Designing an antibody against an OB-fold protein from Methanococcus voltae

The surface covered by the binder ran across several strands, their neighbouring loops and a short helix, mixing charged side chains with hydrophobic ones. It belonged to a nucleic acid binding OB-fold protein of the tRNA/helicase type from Methanococcus voltae, possibly one domain of it. The binder was an antibody Fv.

Target sequence: MYKLQKICELSDIDSTVALIGNVKLVDYKGKKLKLYDETGEIVVSKVDGHYEKDDTLMILGILKLTPRGNVIYSNKVAKISDEIGKNAQIIEKYVSNICKY

Starting design: VH: EVQLVESGGGLVQPGRSLRLSCAASGFNIRVGDNHWVRQAPGKGLEWVSGIGPVLGQTDYADSVKGRFTISRDNAKNSLYLQMNSLRAEDTALYYCAKKGYGSGKRKGLYYYWGQGTLVTVSS VL: DIQMTQSPSSLSASVGDRVTITCRASQSIYDAVNWFQHKPGKAPKLLIYGASSLQSGVPSRFSGSGSGTDFTLTISSLQPEDFATYYCQQDYFTPRITFGQGTKLEIK

This is the structural model for those sequences.
């Protein structure tokens, strides 16, 4: 099952992941985008649909290692409101200690 | 307050090794990208190496690949650059730099820099 | 390996002038370009990120544009404190961040 994580918490190749972040840039030709949160950025591939810079997205997918680096192969992408995104991330941050010093 | 303080620079002979340190405060070293950037006398800025938050993925400029190793110690909240087989062209002021994103009132891309530590490679 | 080529290498201008600096990437990097100002004895300062976004606290006389391979930094009315070296930087192939060779802006 998917667990909501911050980008800096991603660790297990081939694991299922859930992310909330904002679009940094979109590569429509490659069906990919870069997603960011306050802890980092990551490429999301196999993206169908149209998204724009700074859209808040929830991504469900699988963490992969490719010759070009770490990437999320998306299973589902949903545009969500900024309010929902902030609330979900705030709650998860308080209960998560993986990025703790 | 985000702060980066480099140390470990000095005068060394060609072929020797040196280790640079960067002590971070005001943020967790695991968050965002951390980099070494250098400027040789009379030259521009040159990216040397970086380490990212996801699986500690690293990359190196071609000029230093195989000789330099970037690392971090999360417990000490510090970034390191191990420099082996030093050459005269490695003479430079070495900056520690951090790339991160803010949120809310601090929305945007942020770079934070130390003041640099000088490495001189000379006979 | 991506290369970032700036033009011109140096530029002389007077206070009040409009100044334009260009940067070309060796391959498409979309809008993943940042612009830095660097003065001797100081750390580099981020001015523009994502090709056109003005960093907080940076005067509005600075602006950026472009996408793909060609990017421009513009200073609409040059001030005495703007004499510095300017760098473009690619931010697409992270963690690799590649700088252009720099443009030195000098008083005329």
């Amino acid at each position: 099952m998917y667990k909501l994580q911050k980008i800096c918490e991603l660790s297990d190749i081939d694991s299922t992941v859930a992310l909330i972040g904002n679009v940094k840039l979109v590569d429509y030709k490659g069906k990919k985008l870069k997603l960011y949160d306050e802890t980092g950025e990551i490429v999301v591939s196999k993206v169908d649909g149209h998204y724009e810079k700074d859209d808040t997205l929830m991504i469900l997918g699988i963490l992969k290692l490719t010759p070009r680096g770490n990437v999320i192969y998306s299973n589902k992408v949903a545009k969500i409101s900024d309010e929902i995104g902030k609330n979900a991330q705030i709650i998860e941050k308080y209960v998560s200690n993986i990025c703790k010093y | 307050e985000v702060q980066l303080v480099e140390s470990g620079g000095g005068l060394v002979q060609p072929g020797r090794s040196l280790r640079l340190s960067c002590a971070a405060s005001g943020f967790n070293i695991r968050v965002g990208d951390n980099h070494w950037v250098r400027q040789a006398p009379g030259k521009g800025l040159e990216w040397v190496s970086g380490i990212g938050p996801v699986l500690g993925q690293t990359d190196y400029a071609d000029s230093v690949k195989g000789r330099f190793t970037i690392s971090r110690d999360n417990a000490k909240n510090s970034l390191y650059l191990q420099m082996n087989s030093l050459r005269a062209e490695d003479t430079a002021l070495y900056y520690c730099a951090k790339k991160g994103y803010g949120s809310g009132k601090r929305k945007g891309l942020y770079y934070y820099w130390g003041q640099g530590t000088l490495v001189t490679v000379s006979s | 390996d991506i290369q970032m080529t700036q033009s011109p290498s140096s530029l002389s201008a007077s206070v009040g002038d409009r100044v334009t600096i260009t940067c070309r990437a060796s391959q498409s990097i979309y809008d993943a370009v940042n612009w830095f100002q660097h003065k001797p004895g100081k750390a580099p300062k981020l001015l523009i990120y994502g090709a056109s976004s003005l960093q907080s606290g940076v005067p509005s006389r600075f602006s950026g544009s472009g996408s793909g391979t060609d990017f421009t930094l513009t200073i609409s009315s040059l001030q005495p404190e703007d004499f510095a070296t300017y760098y473009c930087q690619q931010d697409y192939f992270t963690p690799r961040i590649t700088f252009g060779q720099g443009t030195k802006l000098e008083i005329k």

All structures and changes in binding described here were computed, not measured. Binder residues carry H: for the heavy chain or L: for the light chain, and target residues have no prefix. Numbering is sequential along each chain.

The first candidate combined H:L55H and L:Y92W. H:Leu55 had rested against Ser11 and Ile13, and L:Tyr92 against Leu25 and Lys34. With these mutations, the complex was predicted to be less stable. The tryptophan kept the tyrosine's contacts and added Lys32, but the histidine only grazed Asn70, and H:Arg30 lost its hydrogen bond to Cys8. Lost leucine packing was a plausible cause, though neither mutation was tested alone.

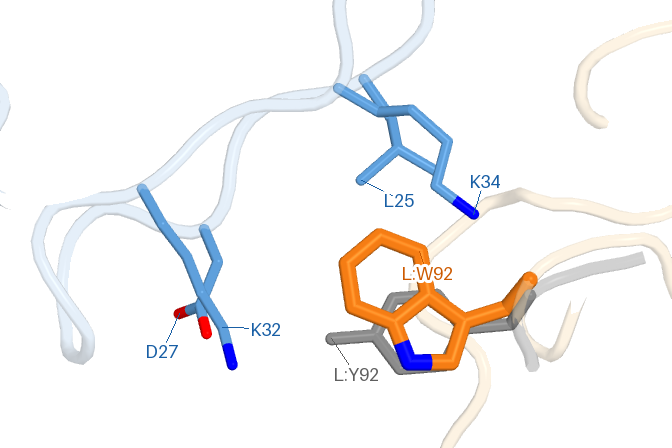
L:Y92W is shown with Leu25, Lys32 and Lys34, the old side chain in gray, the new in orange and target residues in blue. These views use one predicted model apiece and draw its polar contacts as dashes; the discussion ignores those that don't recur across predictions.

The second candidate paired H:R30K with L:D91L. H:Arg30 had hydrogen-bonded to the backbone of Cys8, while L:Asp91, close to Glu41, held Lys24 through a salt bridge and a backbone hydrogen bond. The change was predicted to hurt binding severely. No reliable bound structure emerged, so the missing charge partner for Lys24 was only a suspected cause.

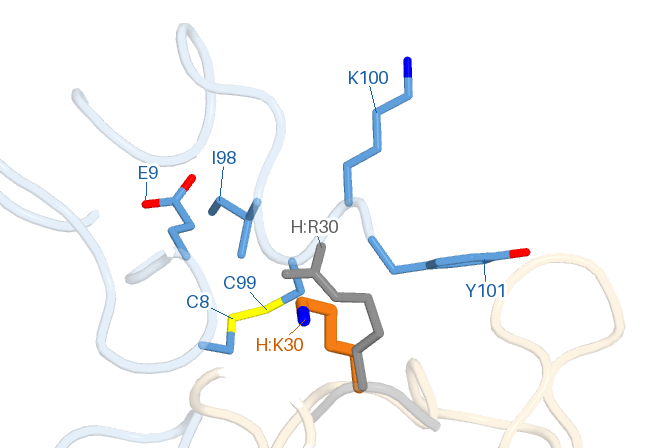
H:R30K is shown with Cys8, Glu9, Cys99 and Tyr101.

Next came H:N28M and H:Y101H. H:Asn28 had touched Cys99 and the target's Tyr101, while H:Tyr101 lay against Tyr36 and hydrogen-bonded to Lys24 and Glu41. Were both adopted, the target was expected to be held about as tightly, and neither was kept. Methionine leaned on Cys99, and histidine retained Tyr36 and Glu41, suggesting that another polar ring could do much of the tyrosine's work.

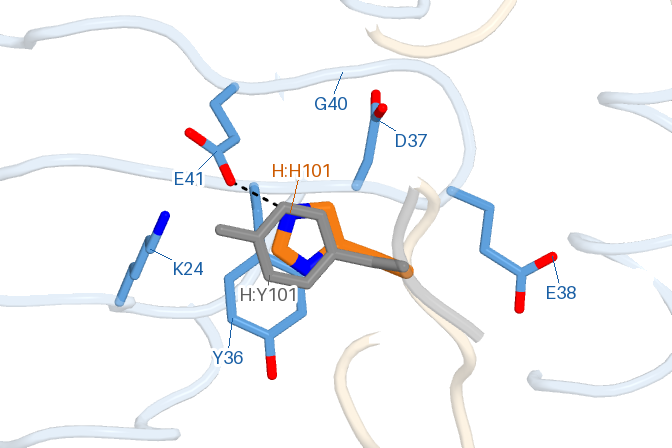
H:Y101H is shown with Lys24, Tyr36 and Glu41.

L:D91Y alone replaced the aspartate paired with Lys24. Its computed effect, judged against the starting design, was a large reduction in binding. The binder could not be placed with confidence. Both leucine and tyrosine had now fared badly here, which suggested that the position needed a negative charge, a small side chain, or both.

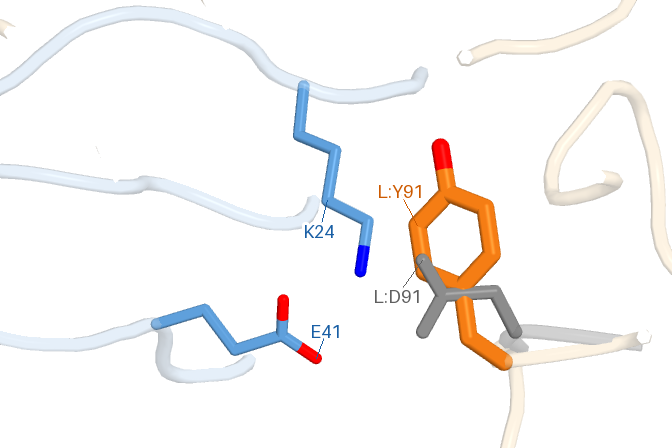
L:D91Y is shown with Lys24 and Glu41.

The following candidate joined H:R30K to L:D31T, altering the arginine bonded to Cys8 and an aspartate that formed a salt bridge with Lys53. Relative to the starting design, the modelled interaction was neither clearly stronger nor weaker, and the pair was dropped. Lysine settled against Cys99, and threonine merely brushed Leu25. Both original contacts seemed dispensable, pointing to L:D91L as the trouble in the second candidate.

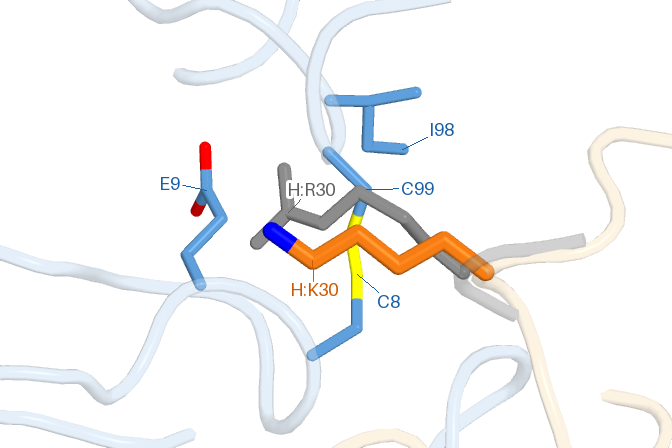
H:R30K is shown with Cys8, Glu9, Ile98 and Cys99.

H:K107R changed a lysine in the third heavy-chain binding loop that had scarcely reached Tyr36 and Asp54. With this mutation, the complex was predicted to be more stable, and the candidate became the best design so far. Arginine lay against Asn22 and Tyr36 and formed a salt bridge with Asp82. Its broad, flat guanidinium group probably offered a packing surface that lysine lacked.

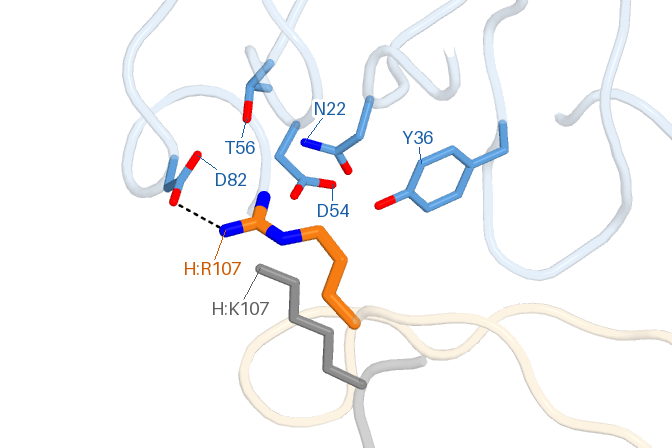
H:K107R is shown with Asn22, Tyr36, Asp54 and Asp82.

On that background, H:V31I enlarged a valine touching Thr39 and Cys99. The change was computed to be roughly neutral for binding and was not retained. Isoleucine contacted only Thr39, so its extra carbon apparently found nothing useful to fill.

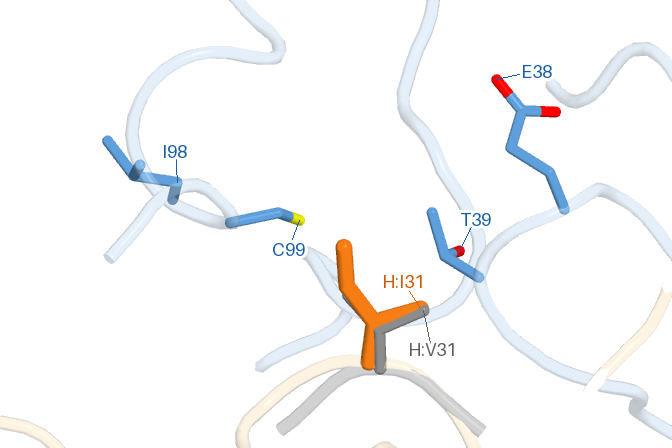
H:V31I is shown with Thr39 and Cys99.

H:L55G and H:R107K together removed the leucine covering Ser11 and Ile13 and reverted the arginine beside Asn22, Tyr36 and Asp82. With both in place, the target was expected to be held more weakly. Glycine barely reached Leu10, and lysine kept the Asp82 salt bridge without the packing. Lost surface contact at either position could have been responsible.

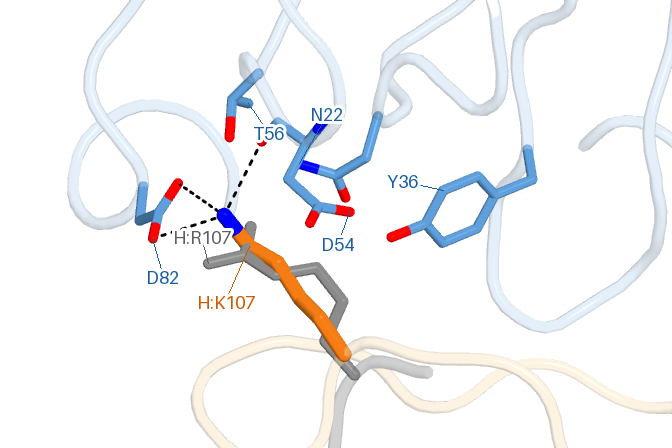
H:R107K is shown with Asn22, Tyr36 and Asp82.

The same leucine mutation, H:L55G, was then paired with H:G108K, at a glycine with no lasting target contact. The predicted effect, against the best design so far, was a reduction in binding. The lysine found no partner, the Ser11 and Ile13 packing vanished, and H:Arg107 lost its salt bridge while gaining a hydrogen bond to Asn22. New contacts elsewhere apparently did not repay these losses.

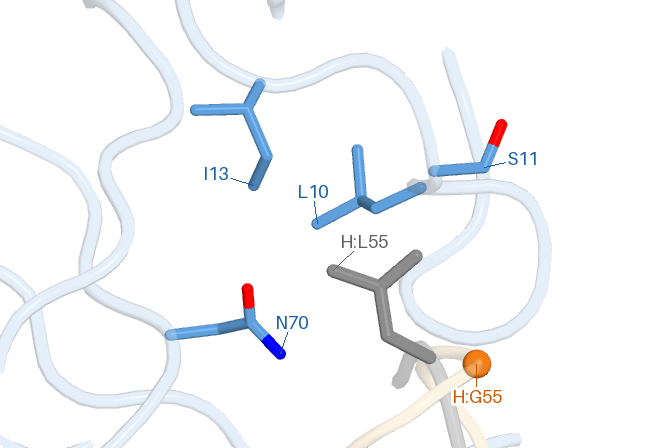
H:L55G is shown with Leu10, Ser11, Ile13 and Asn70.

L:A32L and L:S53R replaced small residues that had only skimmed Leu25 and Lys53, respectively. Relative to the best design so far, they made the modelled interaction stronger, and both were carried forward. Leucine fitted against Lys24, Leu25 and Lys34, and neighbouring L:Tyr30 gained contact with Leu25. Arginine lay along Lys53, despite their like charges, and formed a salt bridge with Asp54. The longer side chains probably filled unused space, since lysine's hydrocarbon stem also offers a packing surface, but their contributions could not be separated.

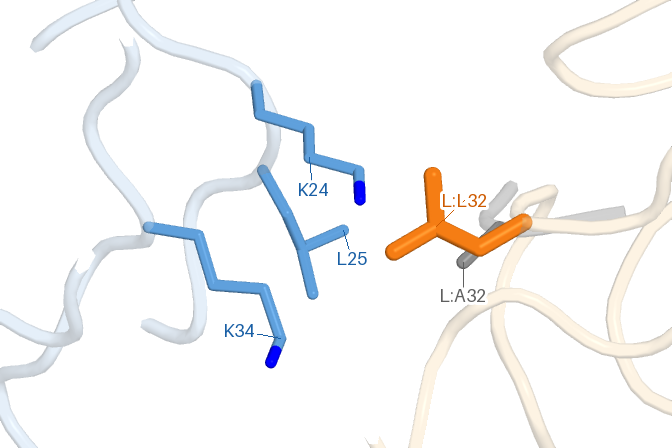
L:A32L is shown with Lys24, Leu25 and Lys34.

H:L109E put an acid in place of a leucine that had made no consistent target contact. With it, the complex was predicted to be about as stable as before, so leucine stayed. Glutamate formed a salt bridge with Lys24, while H:Asn28 lost its contacts with the target's tail. That loss, or the cost of stripping water from a charge, may have cancelled the gain.

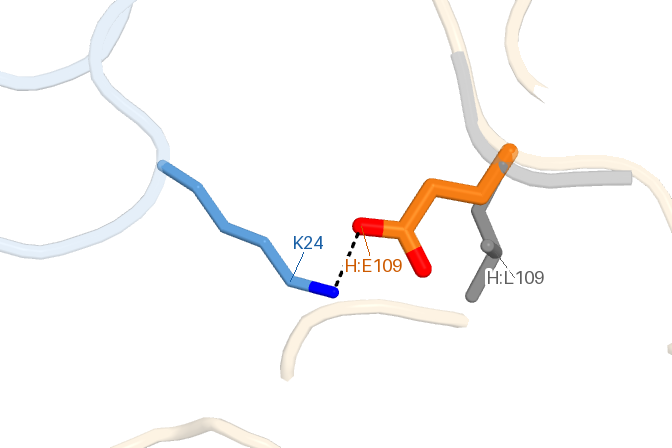
H:L109E is shown with Lys24.

Another candidate combined H:L55G and H:L109E, replacing both the leucine on Ser11 and Ile13 and the unengaged one. The change was computed to be about neutral for binding and was set aside. Glycine again gave up the packing, and glutamate again paired with Lys24, while L:Asp91 lost its backbone hydrogen bond. Glutamate may have compensated here, but the contacts did not explain why it had brought no gain alone.

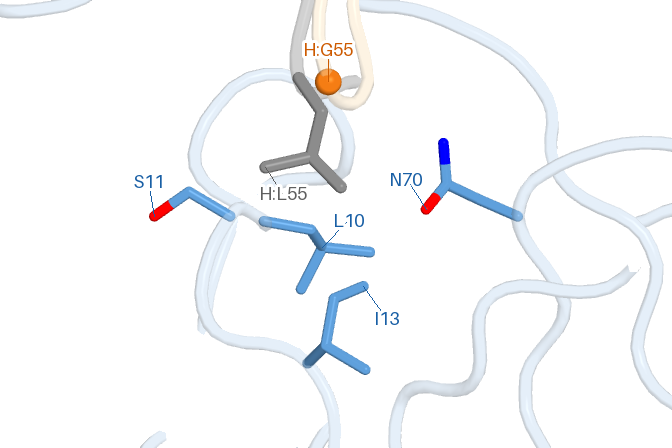
H:L55G is shown beside Leu10, Ser11, Ile13 and Asn70.

L:D31L and L:L32F altered the aspartate paired with Lys53 and the leucine lying against Lys24, Leu25 and Lys34. Were they adopted, the target was expected to be held far more weakly. No dependable bound arrangement was found. Since the aspartate had been replaced before without evident cost, crowding by phenylalanine was a reasonable guess, although leucine at L:31 could also have been harmful.

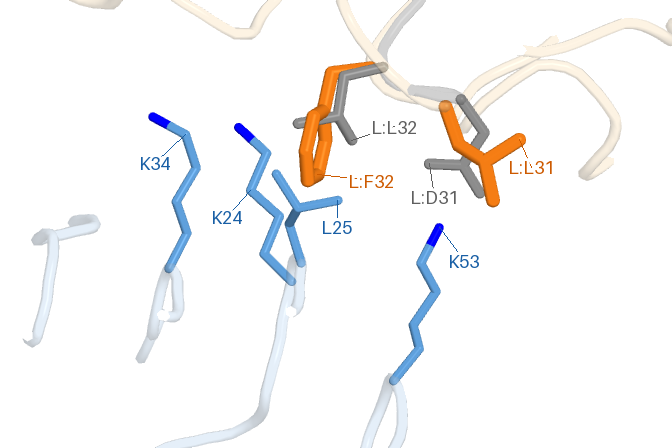
L:L32F and L:D31L are overlaid on the earlier design's pose, with Lys24, Leu25, Lys34 and Lys53.

H:N28T changed the asparagine that hydrogen-bonded to the Cys99 backbone and lay along Cys99, Lys100 and Tyr101. Its predicted effect, judged against the best design so far, was essentially neutral, and it was not kept. Threonine made no persistent contact, suggesting that this position contributed little.

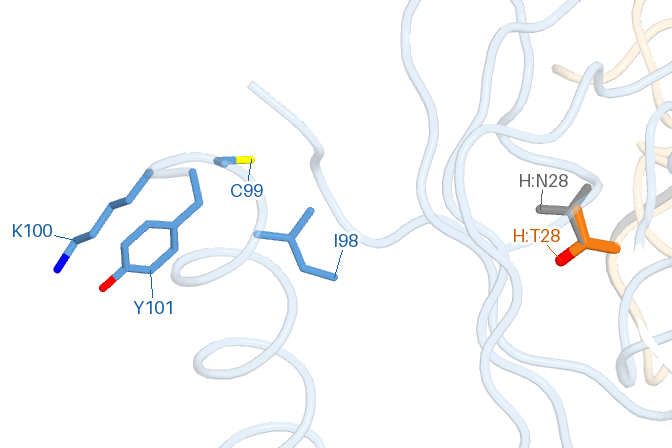
H:N28T is shown with Ile98, Cys99, Lys100 and Tyr101.

H:G100V was combined with L:Y30F. The glycine had no regular target contact, while the tyrosine touched Leu25 and hydrogen-bonded to Asp27. Relative to the best design so far, the pair made the computed interaction stronger, and both were kept. Phenylalanine rested against Leu25 and Asp27, valine remained unengaged, and H:Arg107 and H:Asn28 lost their packing with Asn22 and Tyr101, respectively. These contacts did not explain the gain. Valine may have stiffened its loop, or phenylalanine may have suited Leu25 better.

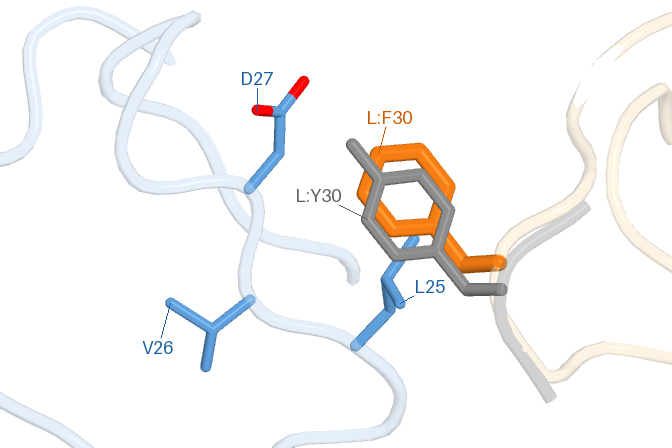
L:Y30F is shown with Leu25, Val26 and Asp27.

That candidate was the best overall, carrying H:G100V, H:K107R, L:Y30F, L:A32L and L:S53R. It was predicted to bind far better than the starting design, with a confidently modelled interface.

Final design: VH: EVQLVESGGGLVQPGRSLRLSCAASGFNIRVGDNHWVRQAPGKGLEWVSGIGPVLGQTDYADSVKGRFTISRDNAKNSLYLQMNSLRAEDTALYYCAKKVYGSGKRRGLYYYWGQGTLVTVSS VL: DIQMTQSPSSLSASVGDRVTITCRASQSIFDLVNWFQHKPGKAPKLLIYGASRLQSGVPSRFSGSGSGTDFTLTISSLQPEDFATYYCQQDYFTPRITFGQGTKLEIK

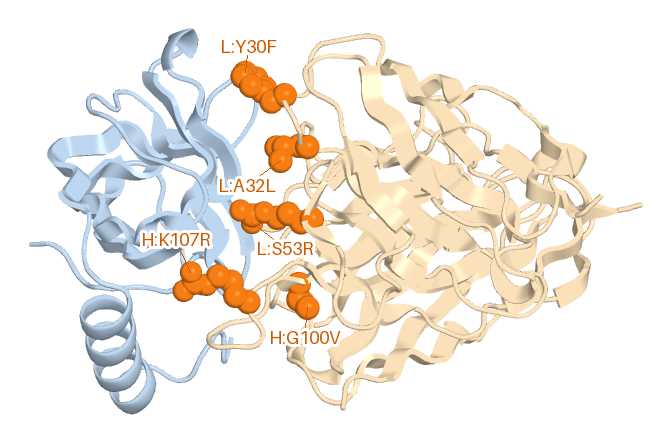
The whole final complex is shown with the target pale blue, the binder pale orange and side chains that differ from the start as orange spheres.

Overall, the predictions favored a binder that surrounded Lys24, Leu25 and Tyr36 with both packing and complementary charge. That meant aspartate at L:91, leucine at L:32, arginine at H:107, a polar ring at H:101 and aromatic residues at L:30 and L:92. Arginine at L:53, reaching Asp54, and valine at H:100 each belonged to a favorable pair. Leucine at H:55 was generally worth keeping over Ser11 and Ile13, whereas H:28, H:30 and H:31 tolerated change. The predictions argued against bulky uncharged residues at L:91, against leucine at L:31 together with phenylalanine at L:32, and against assuming that an added salt bridge would by itself improve binding.